A nanobody against a JAB domain-containing protein: residue swaps at the binding site

The target is a JAB domain-containing protein, and the chain shown may be only one domain of it. The binder is a nanobody, whose three CDR loops make the contacts described here.

Target sequence: MPQLREYLTPGEERVGFILRSGEIVEVKNVCEKPEEGFEVSGDDLLKHLPEIVGTWHTHPSGSSNLSMEDMAGFLNWPDWEHFIVGQDGVTRYVVSEGDLLVA

Starting nanobody sequence: QVQLVESGGGLVQAGDSLRLACAASGIDFLLYTMGWFRQAPGKEREYIARIMPLGGRAYYADSVKGRYTISRDNAKNTAYLQMNSLKPEDTANYYCAAKEAPLSRKPSDPPIYWGQGTQVTVSS

Predicted structure:
Amino acid sequence: MPQLREYLTPGEERVGFILRSGEIVEVKNVCEKPEEGFEVSGDDLLKHLPEIVGTWHTHPSGSSNLSMEDMAGFLNWPDWEHFIVGQDGVTRYVVSEGDLLVA
Amino acid sequence: QVQLVESGGGLVQAGDSLRLACAASGIDFLLYTMGWFRQAPGKEREYIARIMPLGGRAYYADSVKGRYTISRDNAKNTAYLQMNSLKPEDTANYYCAAKEAPLSRKPSDPPIYWGQGTQVTVSS
Repeated sequence: MPQLREYLTPGEERVGFILRSGEIVEVKNVCEKPEEGFEVSGDDLLKHLPEIVGTWHTHPSGSSNLSMEDMAGFLNWPDWEHFIVGQDGVTRYVVSEGDLLVA
Repeated sequence: QVQLVESGGGLVQAGDSLRLACAASGIDFLLYTMGWFRQAPGKEREYIARIMPLGGRAYYADSVKGRYTISRDNAKNTAYLQMNSLKPEDTANYYCAAKEAPLSRKPSDPPIYWGQGTQVTVSS
């Protein structure tokens, strides 16, 4: 998903979905400290939920490595692929048997 | 107001099957992990199974793996527990649980909502 690199902008984490159609959708980051994390509202999840096949979010000051804070959210949605966009590029994570793996 | 209502419990013979249902209201069901726990008299509550939102990937405790199947019907806001090859040691009060599954990069501990339970008694 190299096209995700374009979302890496300074300051705040950006977050969104990858739909079954291949469309990339950005949603509002509702985190209280959006420079340090992301949060997706339940309403935005519900709006797109039937079409979501993956998520993406950005690490404006860091790598595409999986942080401990990312794991909980990804593990809640194990059927999706999860992409982290960092200064080193884009890394894809999948859930396998309750764990996250680089795919 | 969140409500989880279990049904389907009863008295059965060893080797029988039983299907429990948990009807949920007052939540956006698609955003919730659903689970089943049980508690036998004098014992701690035991985790049995959970099913993740939407796609319904399921996880099981070792004690029931291969005999129990958790499922969900998102259109009916209902989770199910199919219990096969029942044994007397499966006798317990069975509780439905629901926990929101946020998508976020922050620590969270969403509340767990519990049903009132449904009794399953397996005689030999």

Both the complexes and the binding outcomes below are computed from models, not measured, so whether any of these designs binds in reality is unknown.

The site on the target combines a greasy surface with an acidic rim. L45, L46 and L49 lie beside W77, and F38, V40, T55 and G73 line the neighboring surface. Around them sit the acidic residues E13, E39, E69, D70 and D79. In the starting model, L31 of the binder's CDR1 rests on G42, L45, L46 and W77 of the target. CDR2 places P53 against W77 and R57 beside D79. CDR3 buries L103 among F38, V40, L45, T55, G73 and W77, while R105 forms salt bridges with E13 and D70. Each trial below changes the parent sequence, meaning the best design so far, and is compared with it.

1. Trial 1 combines G55T in CDR2 with L103I and R105I in CDR3, and the triple swap scores far below the parent sequence. T55 of the binder gains a hydrogen bond to the target's D79, which G55 only approaches. I103 keeps F38, V40, L45 and T55 and adds F17, but loses G73, W77 and the backbone pairing with V40. I105 gives up both salt bridges and touches only A72. Isoleucine matches leucine in size but not in shape, which may suit position 103 less well, though three swaps together leave the cause open. The parent sequence stays as it was.

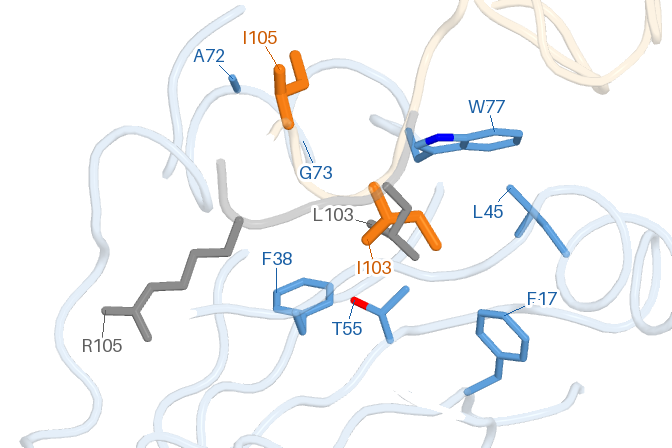
Close-up of L103I and R105I near F17, F38, L45, T55, A72, G73 and W77, with the old side chains gray, the new ones orange and the target's residues blue. The close-ups each come from a single predicted structure, whose polar contacts are dashed; some don't hold up in repeat predictions, and the text doesn't count them.

2. Trial 2 pairs L31S in CDR1 with P102A in CDR3, and is predicted to bind far worse. In the parent sequence, L31 covers G42, L45, L46 and W77 of the target, and the backbone of P102 hydrogen-bonds to N76. With both swaps in place the model settles on no reliable arrangement, so there are no new contacts to compare. A likely contributor is that serine is small and polar where leucine offers the target's leucines a greasy surface. The parent sequence is kept.

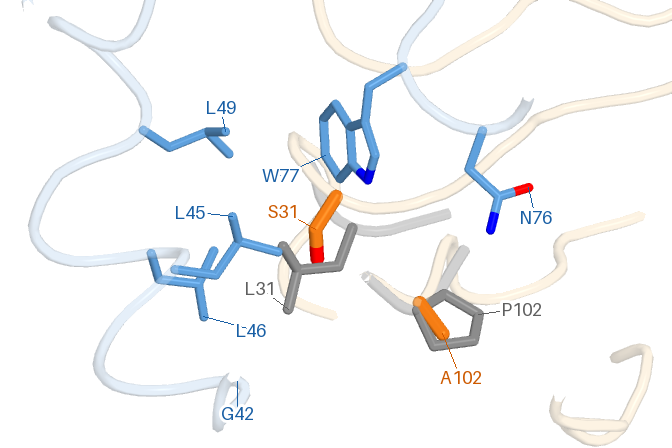
Close-up of L31S and P102A near G42, L45, L46, L49, N76 and W77.

3. Trial 3 makes a single CDR2 swap, L54T, which is favored by the calculation over the parent sequence. L54 rests on the target's L49; T54 instead touches W77 and hydrogen-bonds to D79. Elsewhere, P107 of the binder gains contact with E69, while L31 loses its contact with W77. The inference is that a polar side chain suits this spot because it can pair with the acidic D79, which leucine cannot do. L54T is carried forward into the new parent sequence.

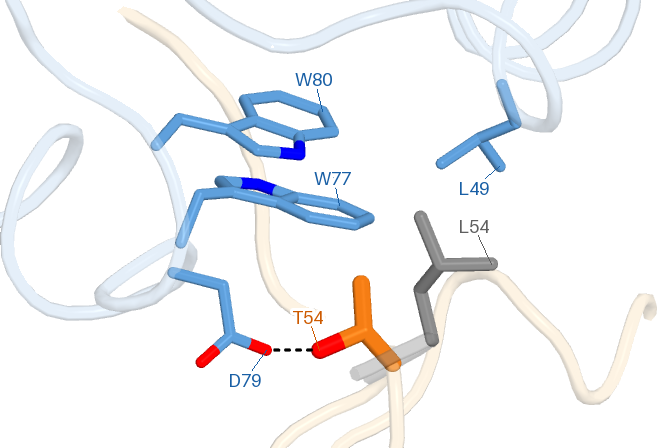
Close-up of L54T near L49, W77, D79 and W80.

4. Trial 4 brings together L31E in CDR1 with L103R and P107A in CDR3, and falls far below the parent sequence. Before the change, L31 sits on G42, L45 and L46 of the target, L103 is buried among F38, V40, L45, G73 and W77, and P107 touches E69. Afterwards no dependable placement emerges, so the new side chains cannot be read contact by contact. Two charged residues replacing two greasy ones is a plausible reason, although the trial does not separate the three swaps. The parent sequence is unchanged.

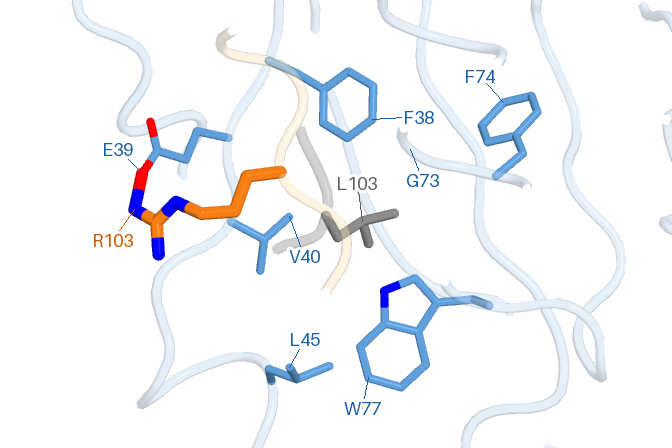
Close-up of L103R near F38, E39, V40, L45, G73, F74 and W77.

5. Trial 5 tests R105L/P107E, both in CDR3, and the score is about level with the parent sequence. R105 has salt bridges with the target's E13 and D70 and a backbone pairing with F38. L105 loses these, pairing through its backbone with E69 and touching E69 and A72. E107 finds no lasting partner, whereas P107 touches E69. L103 also loses its backbone pairing with V40, and S104 moves from E39 to F38. The contacts do not show what offsets these losses. With no gain predicted, the parent sequence stays.

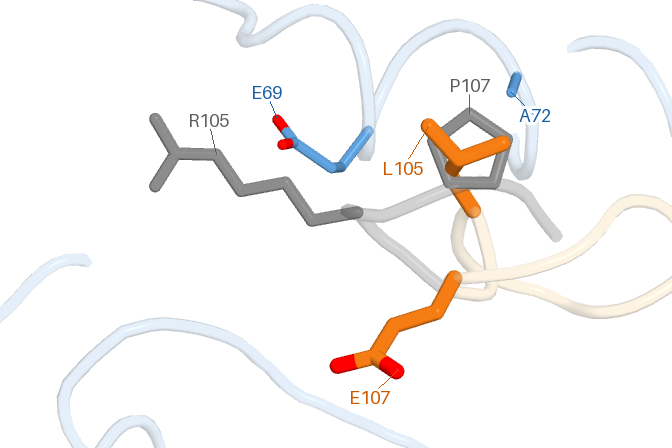
Close-up of R105L and P107E near E69 and A72, with the old binder laid onto the new pose.

6. Trial 6 makes the CDR3 swap K106N alone, and the calculation barely distinguishes it from the parent sequence. K106 comes near the target's F38 without engaging it firmly. N106 touches E69 and forms a backbone-to-backbone hydrogen bond with it, while the neighboring R105 loses contact with H59. Since the lysine has little contact to lose, its replacement probably costs little. The swap is not carried forward.

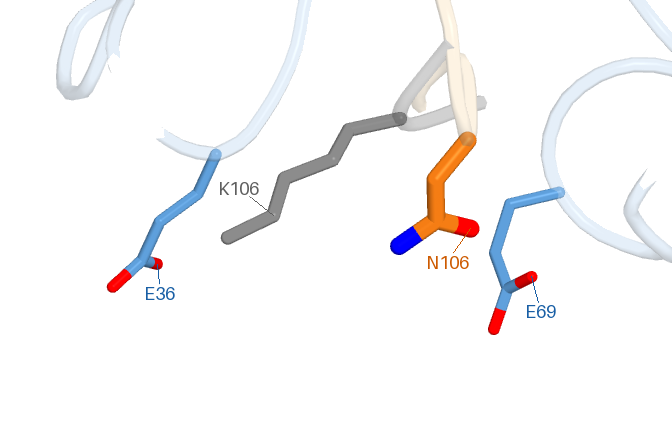
Close-up of K106N near E36 and E69.

7. Trial 7 joins P53N and R57N in CDR2, and is strongly disfavored by the calculation. N53 still touches the target's W77, as P53 does. R57 has more to lose: its side chain hydrogen-bonds to the backbone of P78 and V95 and forms a salt bridge with D79, whereas N57 retains only contact with P78. L31 regains W77, and L30 loses L46. Polar asparagine may suit the aromatic face of W77 less well than proline, but the losses at position 57 could matter too. The parent sequence remains in place.

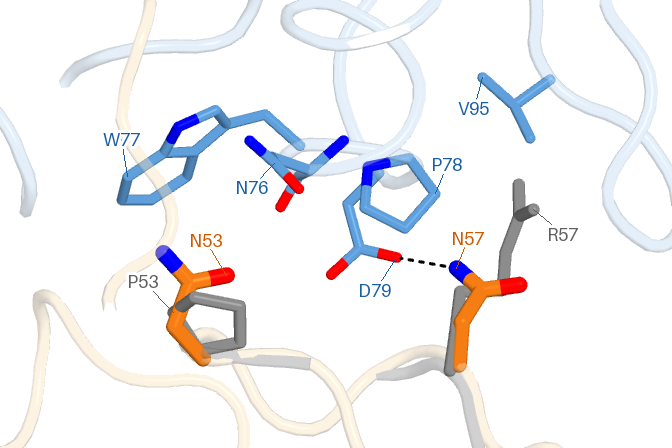
Close-up of R57N and P53N near N76, W77, P78, D79 and V95.

8. Trial 8 sets L31M in CDR1 beside A101S in CDR3, and scores far below the parent sequence. M31 still touches the target's L45 and L46 but loses G42. S101 keeps N76 and the backbone hydrogen bond to W77 but no longer rests against W77. L103 loses F38, while R105 gains a hydrogen bond to H59. These modest changes do not account for so large a predicted loss, and the two swaps cannot be told apart. Neither is kept.

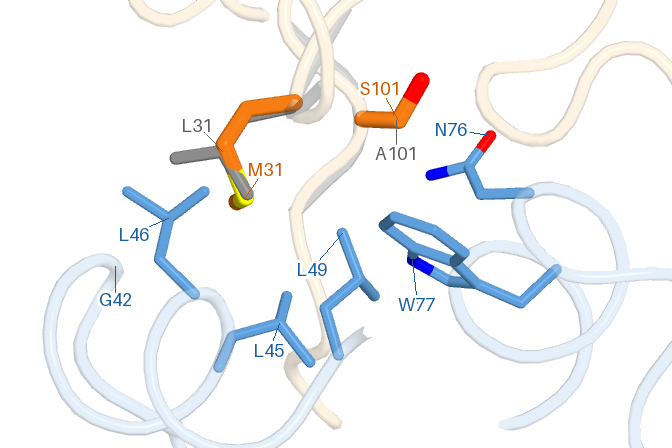
Close-up of L31M and A101S near G42, L45, L46, L49, N76 and W77.

9. Trial 9 combines D28Q and L31V in CDR1 with L103I in CDR3, and is predicted to bind far worse. Q28 keeps the contact with the target's L46 that D28 has. V31 retains only L45, losing G42 and L46. I103 keeps V40, L45, W77 and its backbone pairing with V40, and adds W80, but loses F38 and G73. The backbone bond from P102 to N76 also goes, as do R105's contacts with E13 and G37. Valine is smaller than leucine, so it probably covers less of the target's leucine patch. The parent sequence holds.

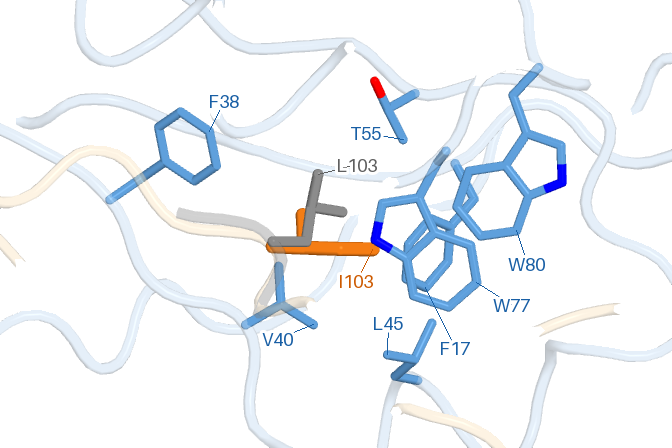
Close-up of L103I near F17, F38, V40, L45, T55, W77 and W80.

10. Trial 10 isolates L31I in CDR1, and this single swap scores below the parent sequence. I31 keeps the target's L45 and L46 and gains W77, but loses G42. The two side chains are equally greasy and equal in size, so the predicted preference for leucine probably reflects its shape. L31 stays in the parent sequence.

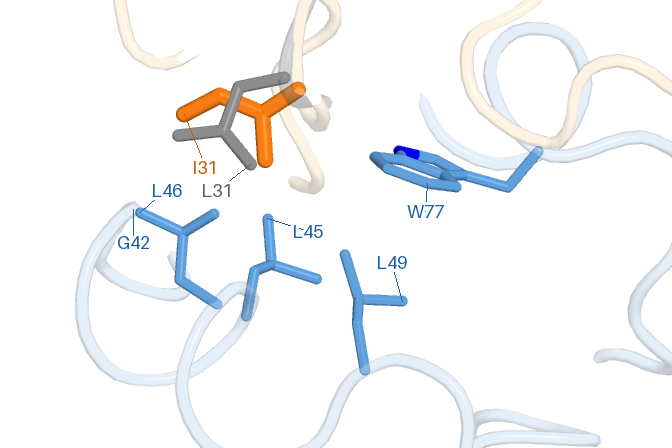
Close-up of L31I near G42, L45, L46, L49 and W77.

11. Trial 11 places P102Y, S104Y and R105E together in CDR3, and is disfavored by the calculation. Y102 keeps the backbone hydrogen bond to the target's N76, and Y104 stays against E39, as S104 does. E105 retains the backbone pairing with F38 and adds a side-chain bond to that residue's backbone, but both salt bridges are gone. L103 loses L45. The negative charge of E105 now lies close to E69 and D70, and repulsion between like charges is a reasonable explanation, though not an isolated one. The parent sequence is retained.

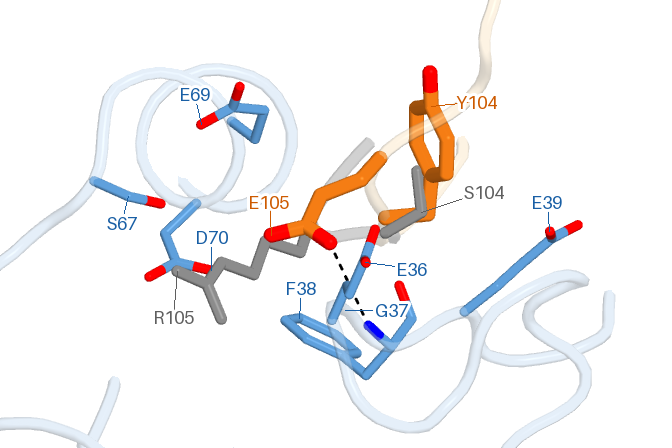
Close-up of R105E and S104Y near E36, G37, F38, E39, S67, E69 and D70.

12. Trial 12 unites R57S in CDR2 with P102G and R105H in CDR3, and scores above the parent sequence. S57 still touches the target's P78 and replaces the salt bridge to D79 with a hydrogen bond. The backbone of G102 bonds to both N76 and W77, where P102 reaches only N76. H105 gives up the salt bridges with E13 and D70 but keeps the backbone pairing with F38, and its side chain also bonds to F38's backbone. Serine is polar enough to keep a partner in D79, which may help, but the credit cannot be divided. All three swaps enter the new parent sequence.

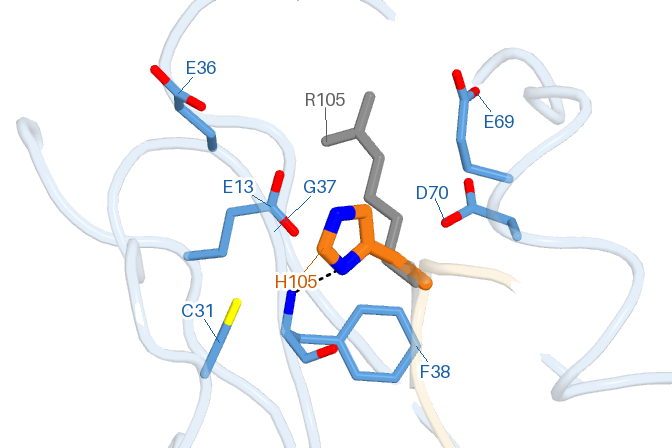
Close-up of R105H near E13, C31, E36, G37, F38, E69 and D70.

13. Trial 13 couples L31W in CDR1 with S104G in CDR3, and falls far below the parent sequence. W31 touches the same target residues as L31: G42, L45 and L46. G104 loses S104's contact with E39 and its side-chain bond to the backbone of F38, while K106 gains a salt bridge with E39. L103 loses L45 and W77, and T54 loses W80. Tryptophan is much larger than leucine and may crowd this site, but the pairing leaves that uncertain. The parent sequence is unaltered.

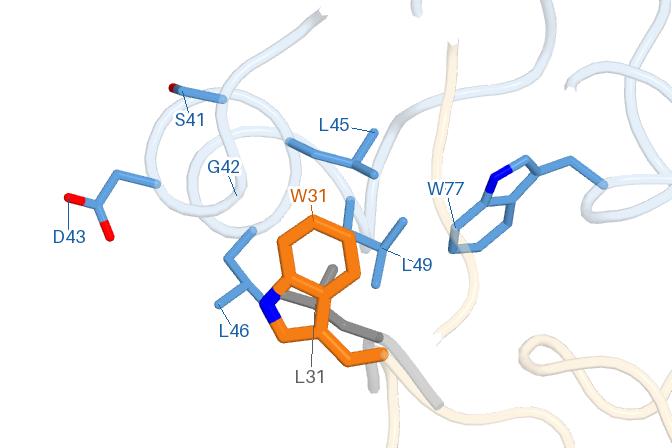
Close-up of L31W near S41, G42, D43, L45, L46, L49 and W77.

14. Trial 14 matches L30F in CDR1 with L103I in CDR3, and is predicted to bind far worse. L30 only comes near the target's L46, L49 and W77, whereas F30 settles on L49 and P50. I103 keeps every contact of L103, including the backbone pairing with V40, and adds F74. S57 gains a backbone bond to D79, and S104 loses its bond to the backbone of F38. On contacts alone the drop is unexplained. Neither swap is adopted.

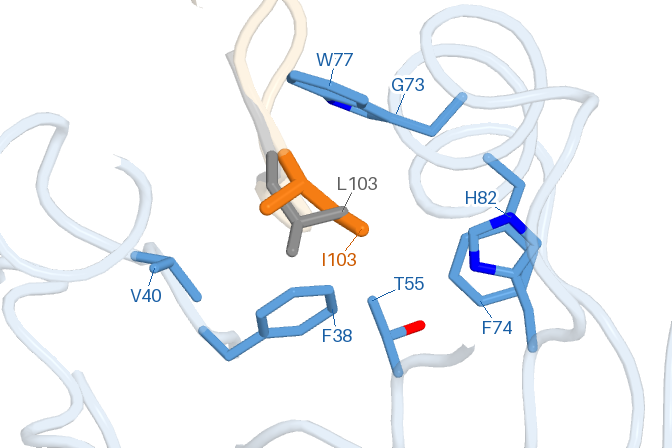
Close-up of L103I near F38, V40, T55, G73, F74, W77 and H82.

15. Trial 15 links G56N in CDR2 with S104G in CDR3, and is favored over the parent sequence. G56 has a backbone hydrogen bond to the target's D79; N56 gives that up but rests against the same residue. G104 loses S104's contact with E39 and its bond to the backbone of F38. L103 gains F74 and loses L45, T54 loses W80, and H105 loses its side-chain contact with F38. The contacts do not explain the predicted gain, and neither swap is tested alone. Both are carried into the new parent sequence.

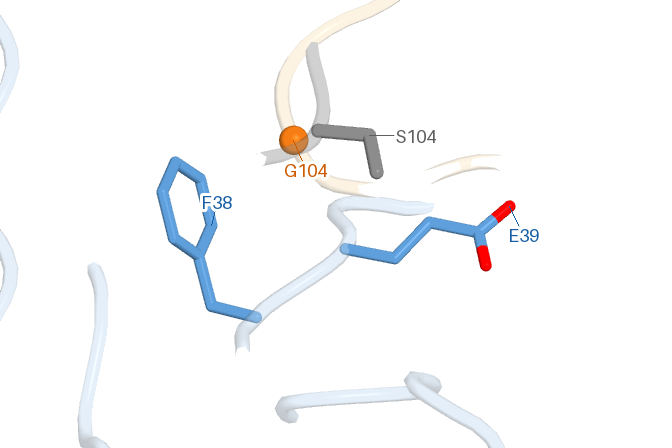
Close-up of S104G near F38 and E39.

16. Trial 16 pairs L30E in CDR1 with L103Y in CDR3, and scores below the parent sequence. E30 touches the target's L46 and L49. Y103 keeps all the contacts of L103, adds L45 and hydrogen-bonds to T55, while H105 regains F38 and both touches and hydrogen-bonds to D70. The interface thus gains contacts yet is predicted to be weaker. A charged glutamate against two leucines may be part of the cost. The parent sequence is kept.

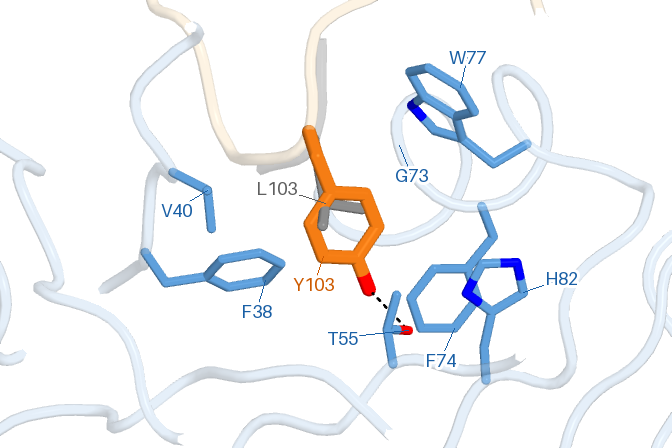
Close-up of L103Y near F38, V40, T55, G73, F74, W77 and H82.

17. Trial 17 changes one CDR2 residue, P53K, and is predicted to bind far worse. K53 still touches the target's W77, as P53 does. Around it, M52 loses N76, N56 loses D79 and S57 loses P78, while L103 regains L45. A charged lysine probably suits the aromatic W77 less well than proline does. The swap is not carried forward.

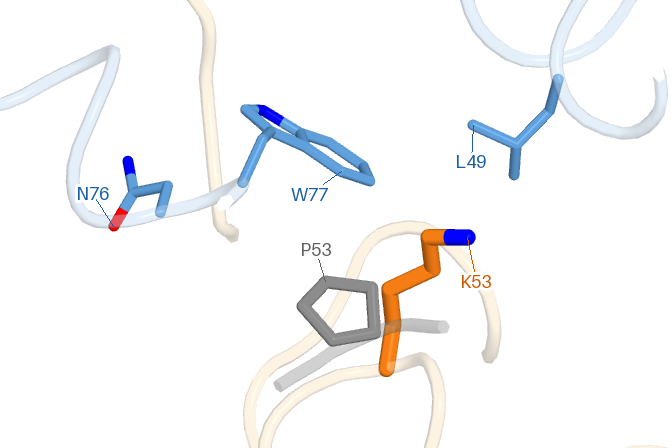
Close-up of P53K near L49, N76 and W77.

The best design is therefore the parent sequence set in trial 15. It carries L54T, G56N, R57S, P102G, S104G and R105H, and is predicted to bind far better than the starting nanobody.

Final nanobody sequence: QVQLVESGGGLVQAGDSLRLACAASGIDFLLYTMGWFRQAPGKEREYIARIMPTGNSAYYADSVKGRYTISRDNAKNTAYLQMNSLKPEDTANYYCAAKEAGLGHKPSDPPIYWGQGTQVTVSS

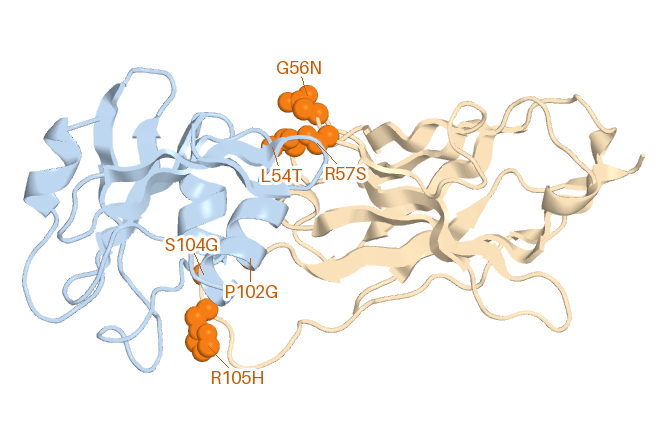
The whole final complex, with the target pale blue, the binder pale orange and the side chains that differ from the start shown as orange spheres.

What this target wants from a binder, as far as the predictions go, is a greasy core with small polar residues beside it. The core rests on three binder positions. Position 31 favors leucine against the target's L45 and L46: isoleucine alone scores worse, and serine, glutamate, methionine, valine and tryptophan all appear in trials that score far worse, though each has company. Position 103 favors leucine among F38, V40, G73 and W77. Isoleucine fails there in three combinations, even when its contacts look intact, and arginine and tyrosine fare no better in theirs. Position 53 favors proline against W77, since lysine alone is heavily disfavored even though it still touches that residue.

Near D79 the predictions favor modest polar side chains. Threonine at position 54 is the clearest case, having been tested alone; asparagine at 56 and serine at 57 arrive in favorable combinations. Glycine at 102 and 104 is likewise supported only in company.

At position 105, facing E69 and D70, the salt bridges of arginine appear dispensable: histidine belongs to a better-scoring trial, and leucine to one that breaks even. Glutamate, which brings like charges together, is best avoided. Position 106 seems tolerant, as asparagine there changes little.

The wider lesson is that counting contacts is not enough. Several swaps keep or even add contacts and still score worse, so the shape, size and charge of a side chain deserve as much attention as what it touches.